# Side-chain swaps in a minibinder against a CheW-like domain

The target was a CheW-like domain-containing protein from Spirochaetota, possibly one domain of a longer chain. Its site consisted largely of strands, mixing hydrophobic and charged side chains.

Target sequence: MANAGGLNKKAKVENDDLLKLVTFQLGEELYGVEIMDVDQIVRVQDVRPIPNAPYYVEGIFNLRSEIIPVISLHKRFHIKKASLDEGDEFLGGFIIIKVENNKIGIIIDRVARVVDVKKEEIQPPPQMIAGIGAEYINGVARRDPGYLIILDIHRLFNPKELQKITNL

Starting minibinder, 83 residues: MEEFSLEIKMMALKIFIAQFKGDEDRGDELMQEAKRQGDFYPVIEVLVYLFAEKDEAGGNMTDEDFDAFMEAVRERFLEEDRQ

Here is the predicted structure of the unmutated complex.
């Protein structure tokens, strides 16, 4: 059975100089992760708190027999949640990312759009941007208005430590 | 958006609808189907565009507003496929 349904028939230009990012809002800034690291986007759901977890771990939830920890970068980096217009609450939710074959939910204020960024346009982060240290950031790219902050999910999350939390 | 097949666009639309309706089991089933078909990343890309389009349409969608939004998107996808 052919699984060719849905392949783009435009010239398959796999440009190694482009980074394709899923972008989202945390507070007043735009953030991105590589689309290849995204497993799913889900609406806000209730999570089960875990006793003695770090304060930025909101808890866990069960998604089709998988236990997924939910992380608040707002709490971790002291970012004030963005206000959403009434009726836009479903634009917020969790972006489920994969790090070393483990799934982690990141609370977002709203999903934005997918963008292509030329790698040459990505600048090194300053020492600190939006309260986030440079060690957690792969780079920044100009956007109108402001910057797109490209997160280093592998430095930001240690899946083995998070897995221990979900096993408590 | 027009660079994706109708099949990918419609899968993404179905997942978008499931997420708006709070039907998590249906959304996960559709996502797993997209993974099995090898279409996962294109489907995610269209899904993110749908979230962005909904945001540009404004806040305060009743269920009726969402149904109208969904129908307009569906018709646009069908029209794009004919071109």
């Amino acid at each position: 059975m052919a699984n060719a349904g849905g392949l783009n028939k435009k010239a398959k230009v796999e440009n190694d100089d482009l980074l394709k990012l899923v972008t989202f809002q945390l507070g007043e800034e735009l953030y991105g992760v590589e689309i290849m690291d995204v497993d799913q986007i889900v609406r806000v759901q209730d999570v089960r708190p875990i006793p003695n977890a770090p304060y930025y771990v909101e808890g866990i939830f069960n998604l089709r027999s998988e236990i997924i920890p939910v992380i608040s970068l707002h709490k971790r980096f002291h970012i004030k949640k963005a206000s959403l217009d009434e009726g836009d609450e479903f634009l917020g939710g969790f972006i489920i990312i994969k790090v070393e074959n483990n799934k982690i939910g990141i609370i977002i204020d709203r999903v934005a759009r997918v963008v292509d960024v030329k790698k040459e346009e990505i600048q090194p982060p300053p020492q600190m941007i939006a309260g986030i240290g440079a060690e957690y950031i792969n780079g920044v790219a100009r956007r109108d208005p402001g910057y797109l902050i490209i997160l280093d999910i592998h430095r930001l999350f240690n899946p083995k430590e998070l897995q221990k939390i979900t096993n408590l | 958006m027009e660079e994706f097949s109708l099949e990918i666009k419609m899968m993404a639309l179905k997942i978008f609808i499931a997420q708006f309706k709070g039907d998590e089991d249906r959304g996960d089933e559709l996502m797993q189907e997209a993974k099995r078909q090898g279409d996962f990343y294109p489907v995610i890309e269209v899904l993110v565009y749908l979230f962005a389009e909904k945001d540009e349409a404004g806040g305060n969608m009743t269920d009726e507003d969402f149904d109208a939004f969904m129908e307009a998107v569906r018709e646009r996808f069908l029209e794009e496929d004919r071109q």

All structures and changes in binding were computed, and none was checked by experiment.

## E45D

The binder carrying E45D was predicted to underperform the starting sequence, which remained the working design. In helix 3, E45 had formed a salt bridge with target K20 and rested against target V114. The variant could not be placed reliably, but aspartate's shorter reach may have compromised those contacts.

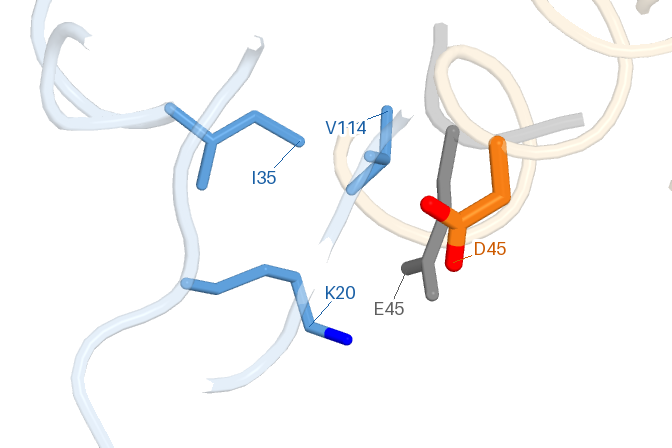
E45D near target K20, I35 and V114, with the old side chain gray, the new one orange and target residues blue. Dashes in these pictures mark polar contacts in a single prediction; only those that persist from model to model count as bonds in the text.

## E45I

The predicted affinity with E45I trailed that of the working design. No dependable binding geometry emerged. Isoleucine might suit target V114, but it had no charge to offer target K20.

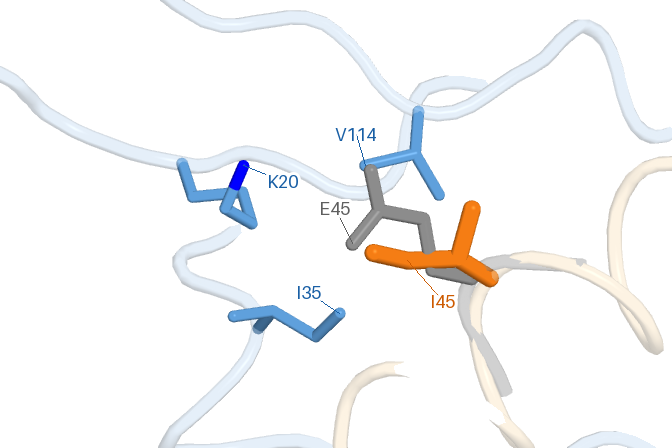
E45I beside target K20, I35 and V114.

## E45R

E45R left the design a weaker predicted binder. Its placement was uncertain, though turning the attraction to target K20 into repulsion was a plausible cause.

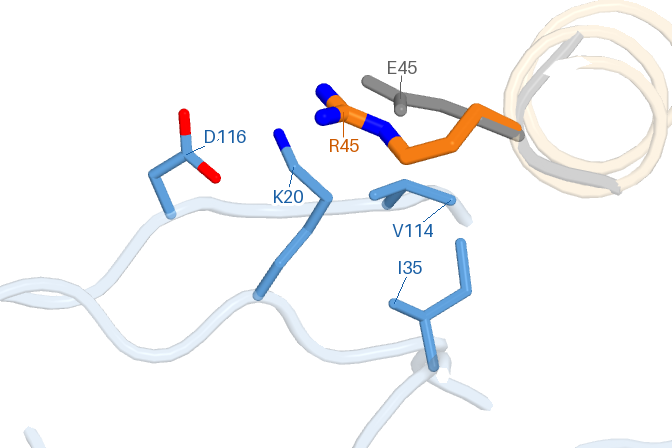
E45R overlaid on the working design's pose, with target K20, I35, V114 and D116.

## V48W

The binder carrying V48W roughly matched the working design in predicted binding, so valine stayed. V48, in helix 3, had nestled against target V22, V111, R113 and V114. Tryptophan kept these, reached target I41 and I95, and hydrogen-bonded to the backbone of target T23 and A112.

Elsewhere, binder Q19 and E29 gained contact with target R43 and R64, respectively, while Q19 lost its hydrogen bond to target I41. That loss, or the cost of accommodating a large ring, may have offset the extra packing.

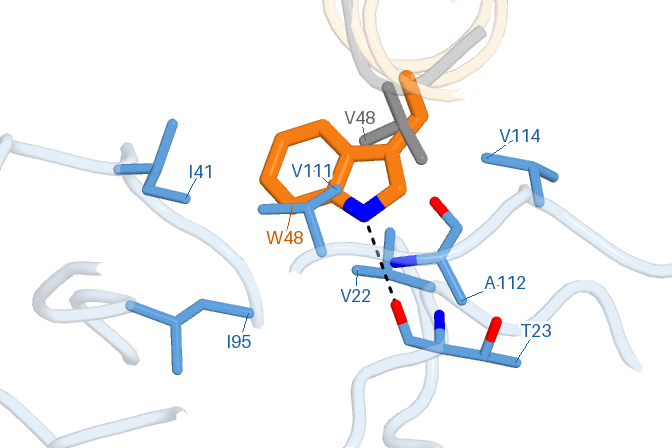
V48W among target V22, T23, I41, I95, V111, A112 and V114.

## E45Q

The computed affinity with E45Q fell below that of the working design. The complex could not be modelled with confidence. Because glutamine is close to glutamate in size, the result suggested that the charge facing target K20 mattered.

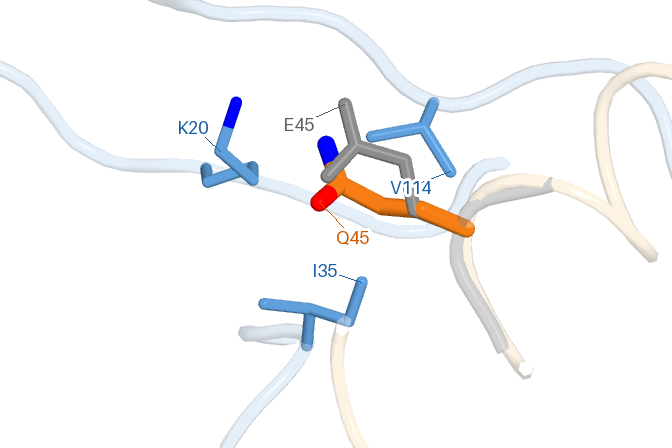
E45Q overlaid on the working design's pose, with target K20, I35 and V114.

## D55Q

D55Q made the design a far stronger predicted binder and was carried forward. In helix 3, D55 had formed a salt bridge with target R110 but also sat near the negative target D88. Glutamine gave up the bridge, stayed against target L91 and R110, and added packing and a backbone hydrogen bond at target V111. Relief of repulsion and the new bond probably outweighed the lost bridge.

Binder F51 also shifted from target F90 to V42 and R43. Binder K54 left target F90, and binder F20 lost its backbone hydrogen bond to target R43.

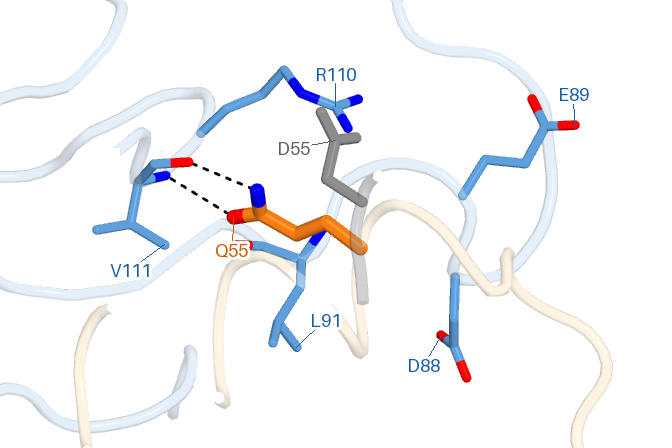
D55Q with target D88, E89, L91, R110 and V111.

## E29D

With E29D, the binder was predicted to perform about as well as the working design, and the swap was set aside. This helix 2 position went from touching target R64 to forming a salt bridge with it. Binder D28 lost its own bridge to that arginine, so the pairing apparently just changed hands.

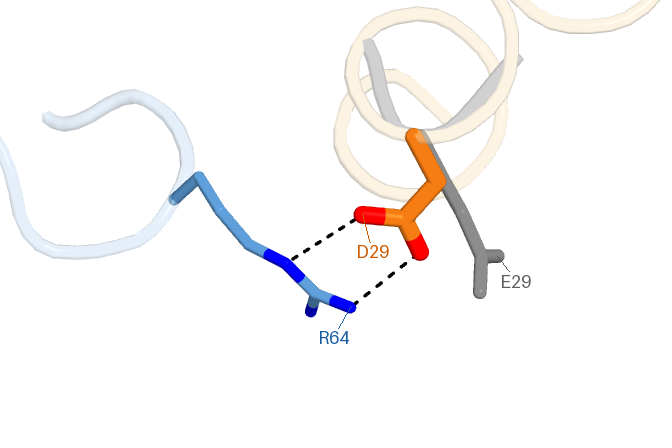
E29D next to target R64.

## Q19N

The modelled affinity with Q19N about equalled that of the working design, which kept glutamine. In helix 1, Q19 had touched target V42 and hydrogen-bonded to the backbone of target I41 and R43. Asparagine preserved these interactions and added packing against R43, suggesting that either amide fitted.

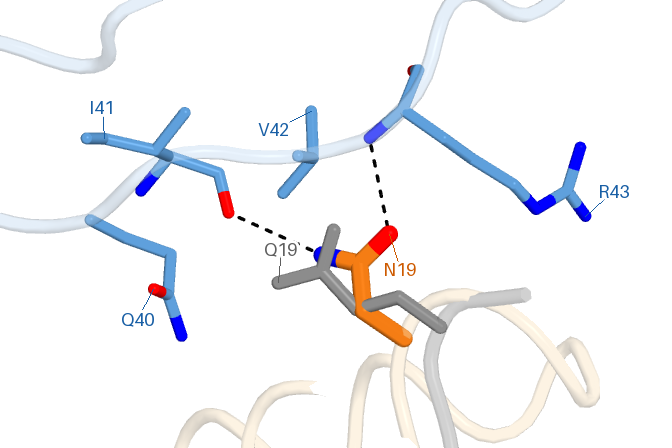
Q19N alongside target Q40, I41, V42 and R43.

## E24M

E24M yielded a stronger predicted binder and joined D55Q in the working design. Glutamate at this helix 2 position had touched only target Q45, whereas methionine also lay against target V42 and R43. A flexible nonpolar chain probably covered that surface better, without the cost of stripping water from a charge.

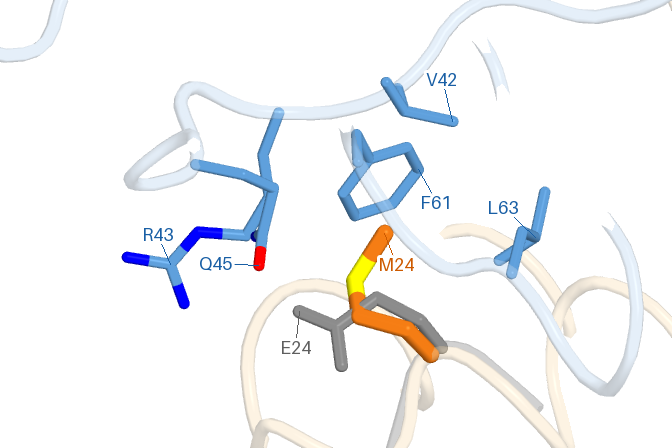
E24M with target V42, R43, Q45, F61 and L63.

## Q19Y

The binder carrying Q19Y was predicted to fall far short of the working design and was dropped. No trustworthy bound arrangement was found. The bulky ring may have crowded the target backbone at I41 and R43, where both amides had made hydrogen bonds.

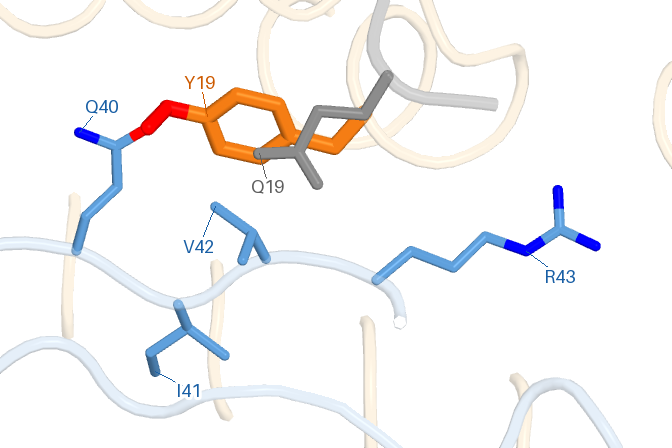
Q19Y near target Q40, I41, V42 and R43.

## F40Q

The predicted affinity conferred by F40Q exceeded that of the working design, and the swap was kept. In helix 3, F40 had leaned on target V38 and D39. Glutamine instead hydrogen-bonded to their backbone, which seemed to favor a polar partner over a ring.

Binder Y41 also gained a hydrogen bond to the backbone of target M36, and binder M24 reached target L63, although binder K35 came near the similarly charged target K103.

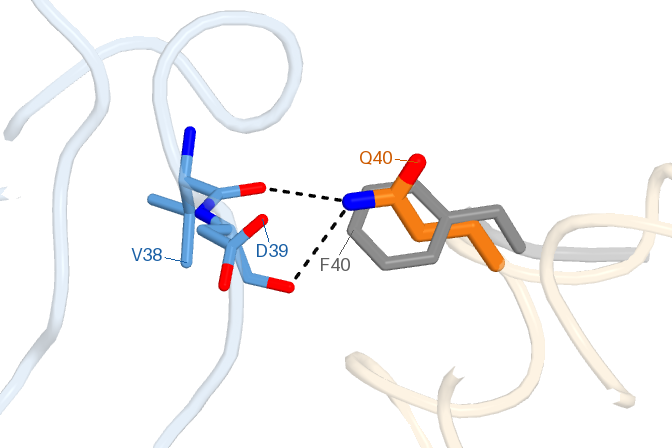
F40Q beside target V38 and D39.

## E45L

E45L left a weaker predicted binder than the working design, so glutamate stayed. Leucine kept contact with target V114 and reached target I35, but lost target K20, while binder M24 slipped off target L63. Hydrophobic contact apparently could not replace the salt bridge.

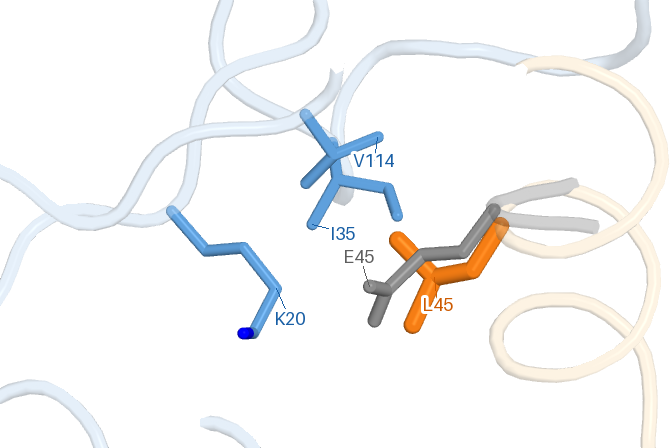
E45L with target K20, I35 and V114.

## L78E

The binder carrying L78E was about level with the working design in computed binding and was not retained. Neither residue at this helix 4 position touched the target consistently, which probably explained the tie. Binder Q55 regained a contact with target L91 that had disappeared with F40Q.

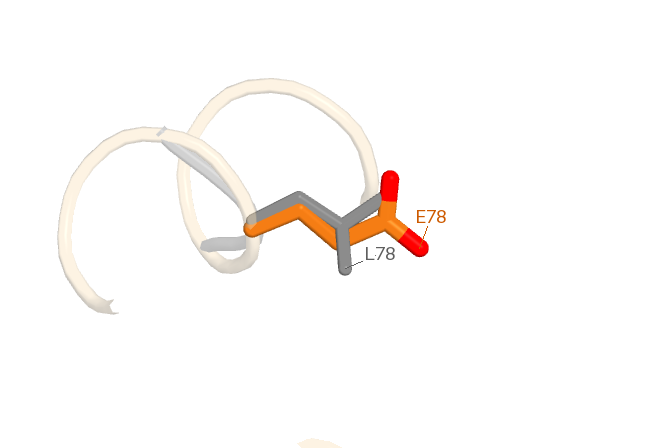
L78E with the old binder overlaid on the new pose and no target residue close enough to draw.

## E29N

The expected affinity with E29N was about that of the working design, which stayed unchanged. Asparagine lay against target R64, as glutamate had, and added a hydrogen bond to it. Competition from water may have limited that bond's value.

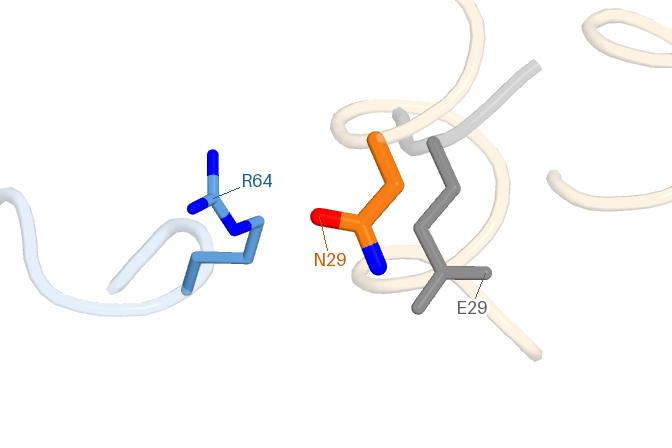
E29N next to target R64.

## I44L

I44L left an equally good binder, as far as the prediction could tell, and was not adopted. Both isomers sat against target I35, V38 and Q40 from helix 3, so the patch seemed tolerant of either branching pattern. Binder M24 lost contact with target L63 at no evident cost.

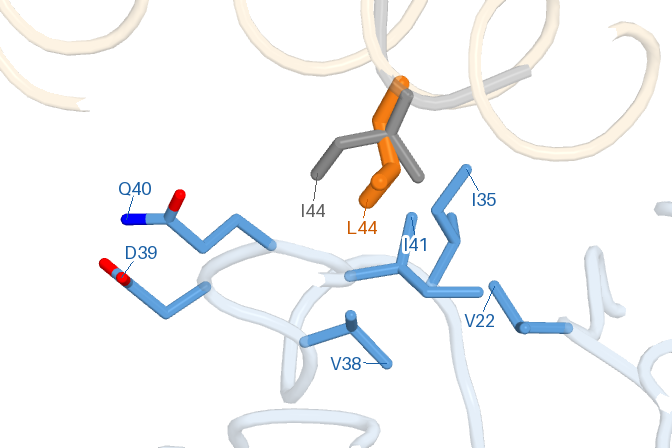
I44L among target V22, I35, V38, D39, Q40 and I41.

## M31T

The binder carrying M31T roughly matched the working design in modelled binding, and methionine stayed. Both side chains met target Q40 from helix 2, suggesting that this contact did not need a long residue. Binder Q55 also picked up target L91 without a clear benefit.

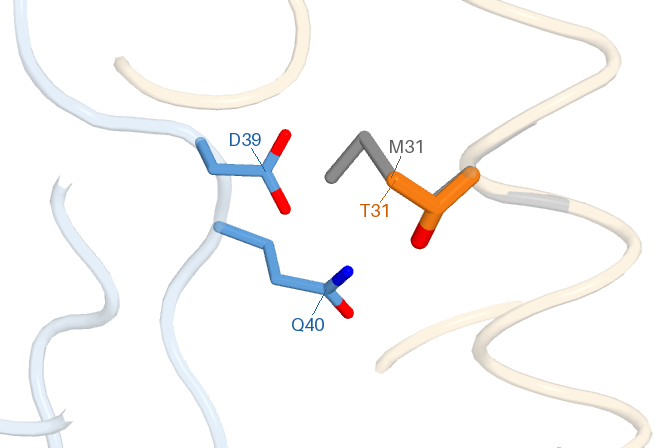
M31T near target D39 and Q40.

## The design with E24M, F40Q and D55Q

The best design of the series combined E24M, F40Q and D55Q, and was predicted to bind far better than the start.

Final sequence: MEEFSLEIKMMALKIFIAQFKGDMDRGDELMQEAKRQGDQYPVIEVLVYLFAEKQEAGGNMTDEDFDAFMEAVRERFLEEDRQ

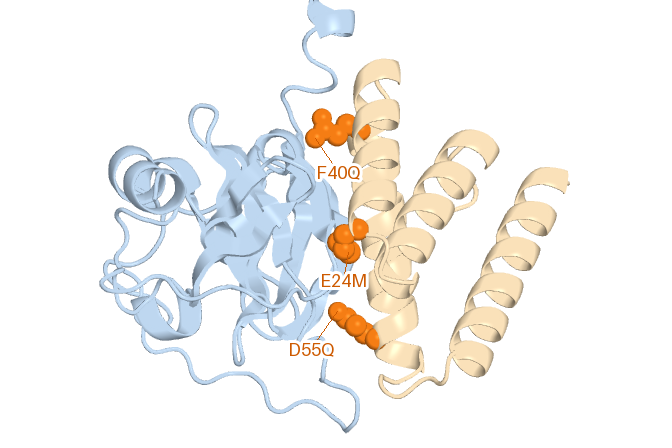
The final complex, with the target pale blue, the binder pale orange, and the E24M, F40Q and D55Q side chains as orange spheres.

The predictions favored a hydrophobic face on helix 3, with binder Y41, I44, L47, V48 and F51 covering a patch that included target I35, I41, V111 and V114. Around it, they favored amides able to bond to the target's backbone: glutamine at binder positions 40 and 55, and glutamine or asparagine at 19. Methionine at binder 24 suited target V42 and R43. Glutamate at binder 45 beat every replacement tried, probably by offering both the charge and the reach for target K20.

The swaps tried at binder 29, 31, 44, 48 and 78 made little predicted difference, even when they added contacts. The computed results argued against giving up the salt bridge to target K20, placing aspartate near target D88, and putting aromatic rings at binder 19 or 40, where an amide could pair with the target's backbone.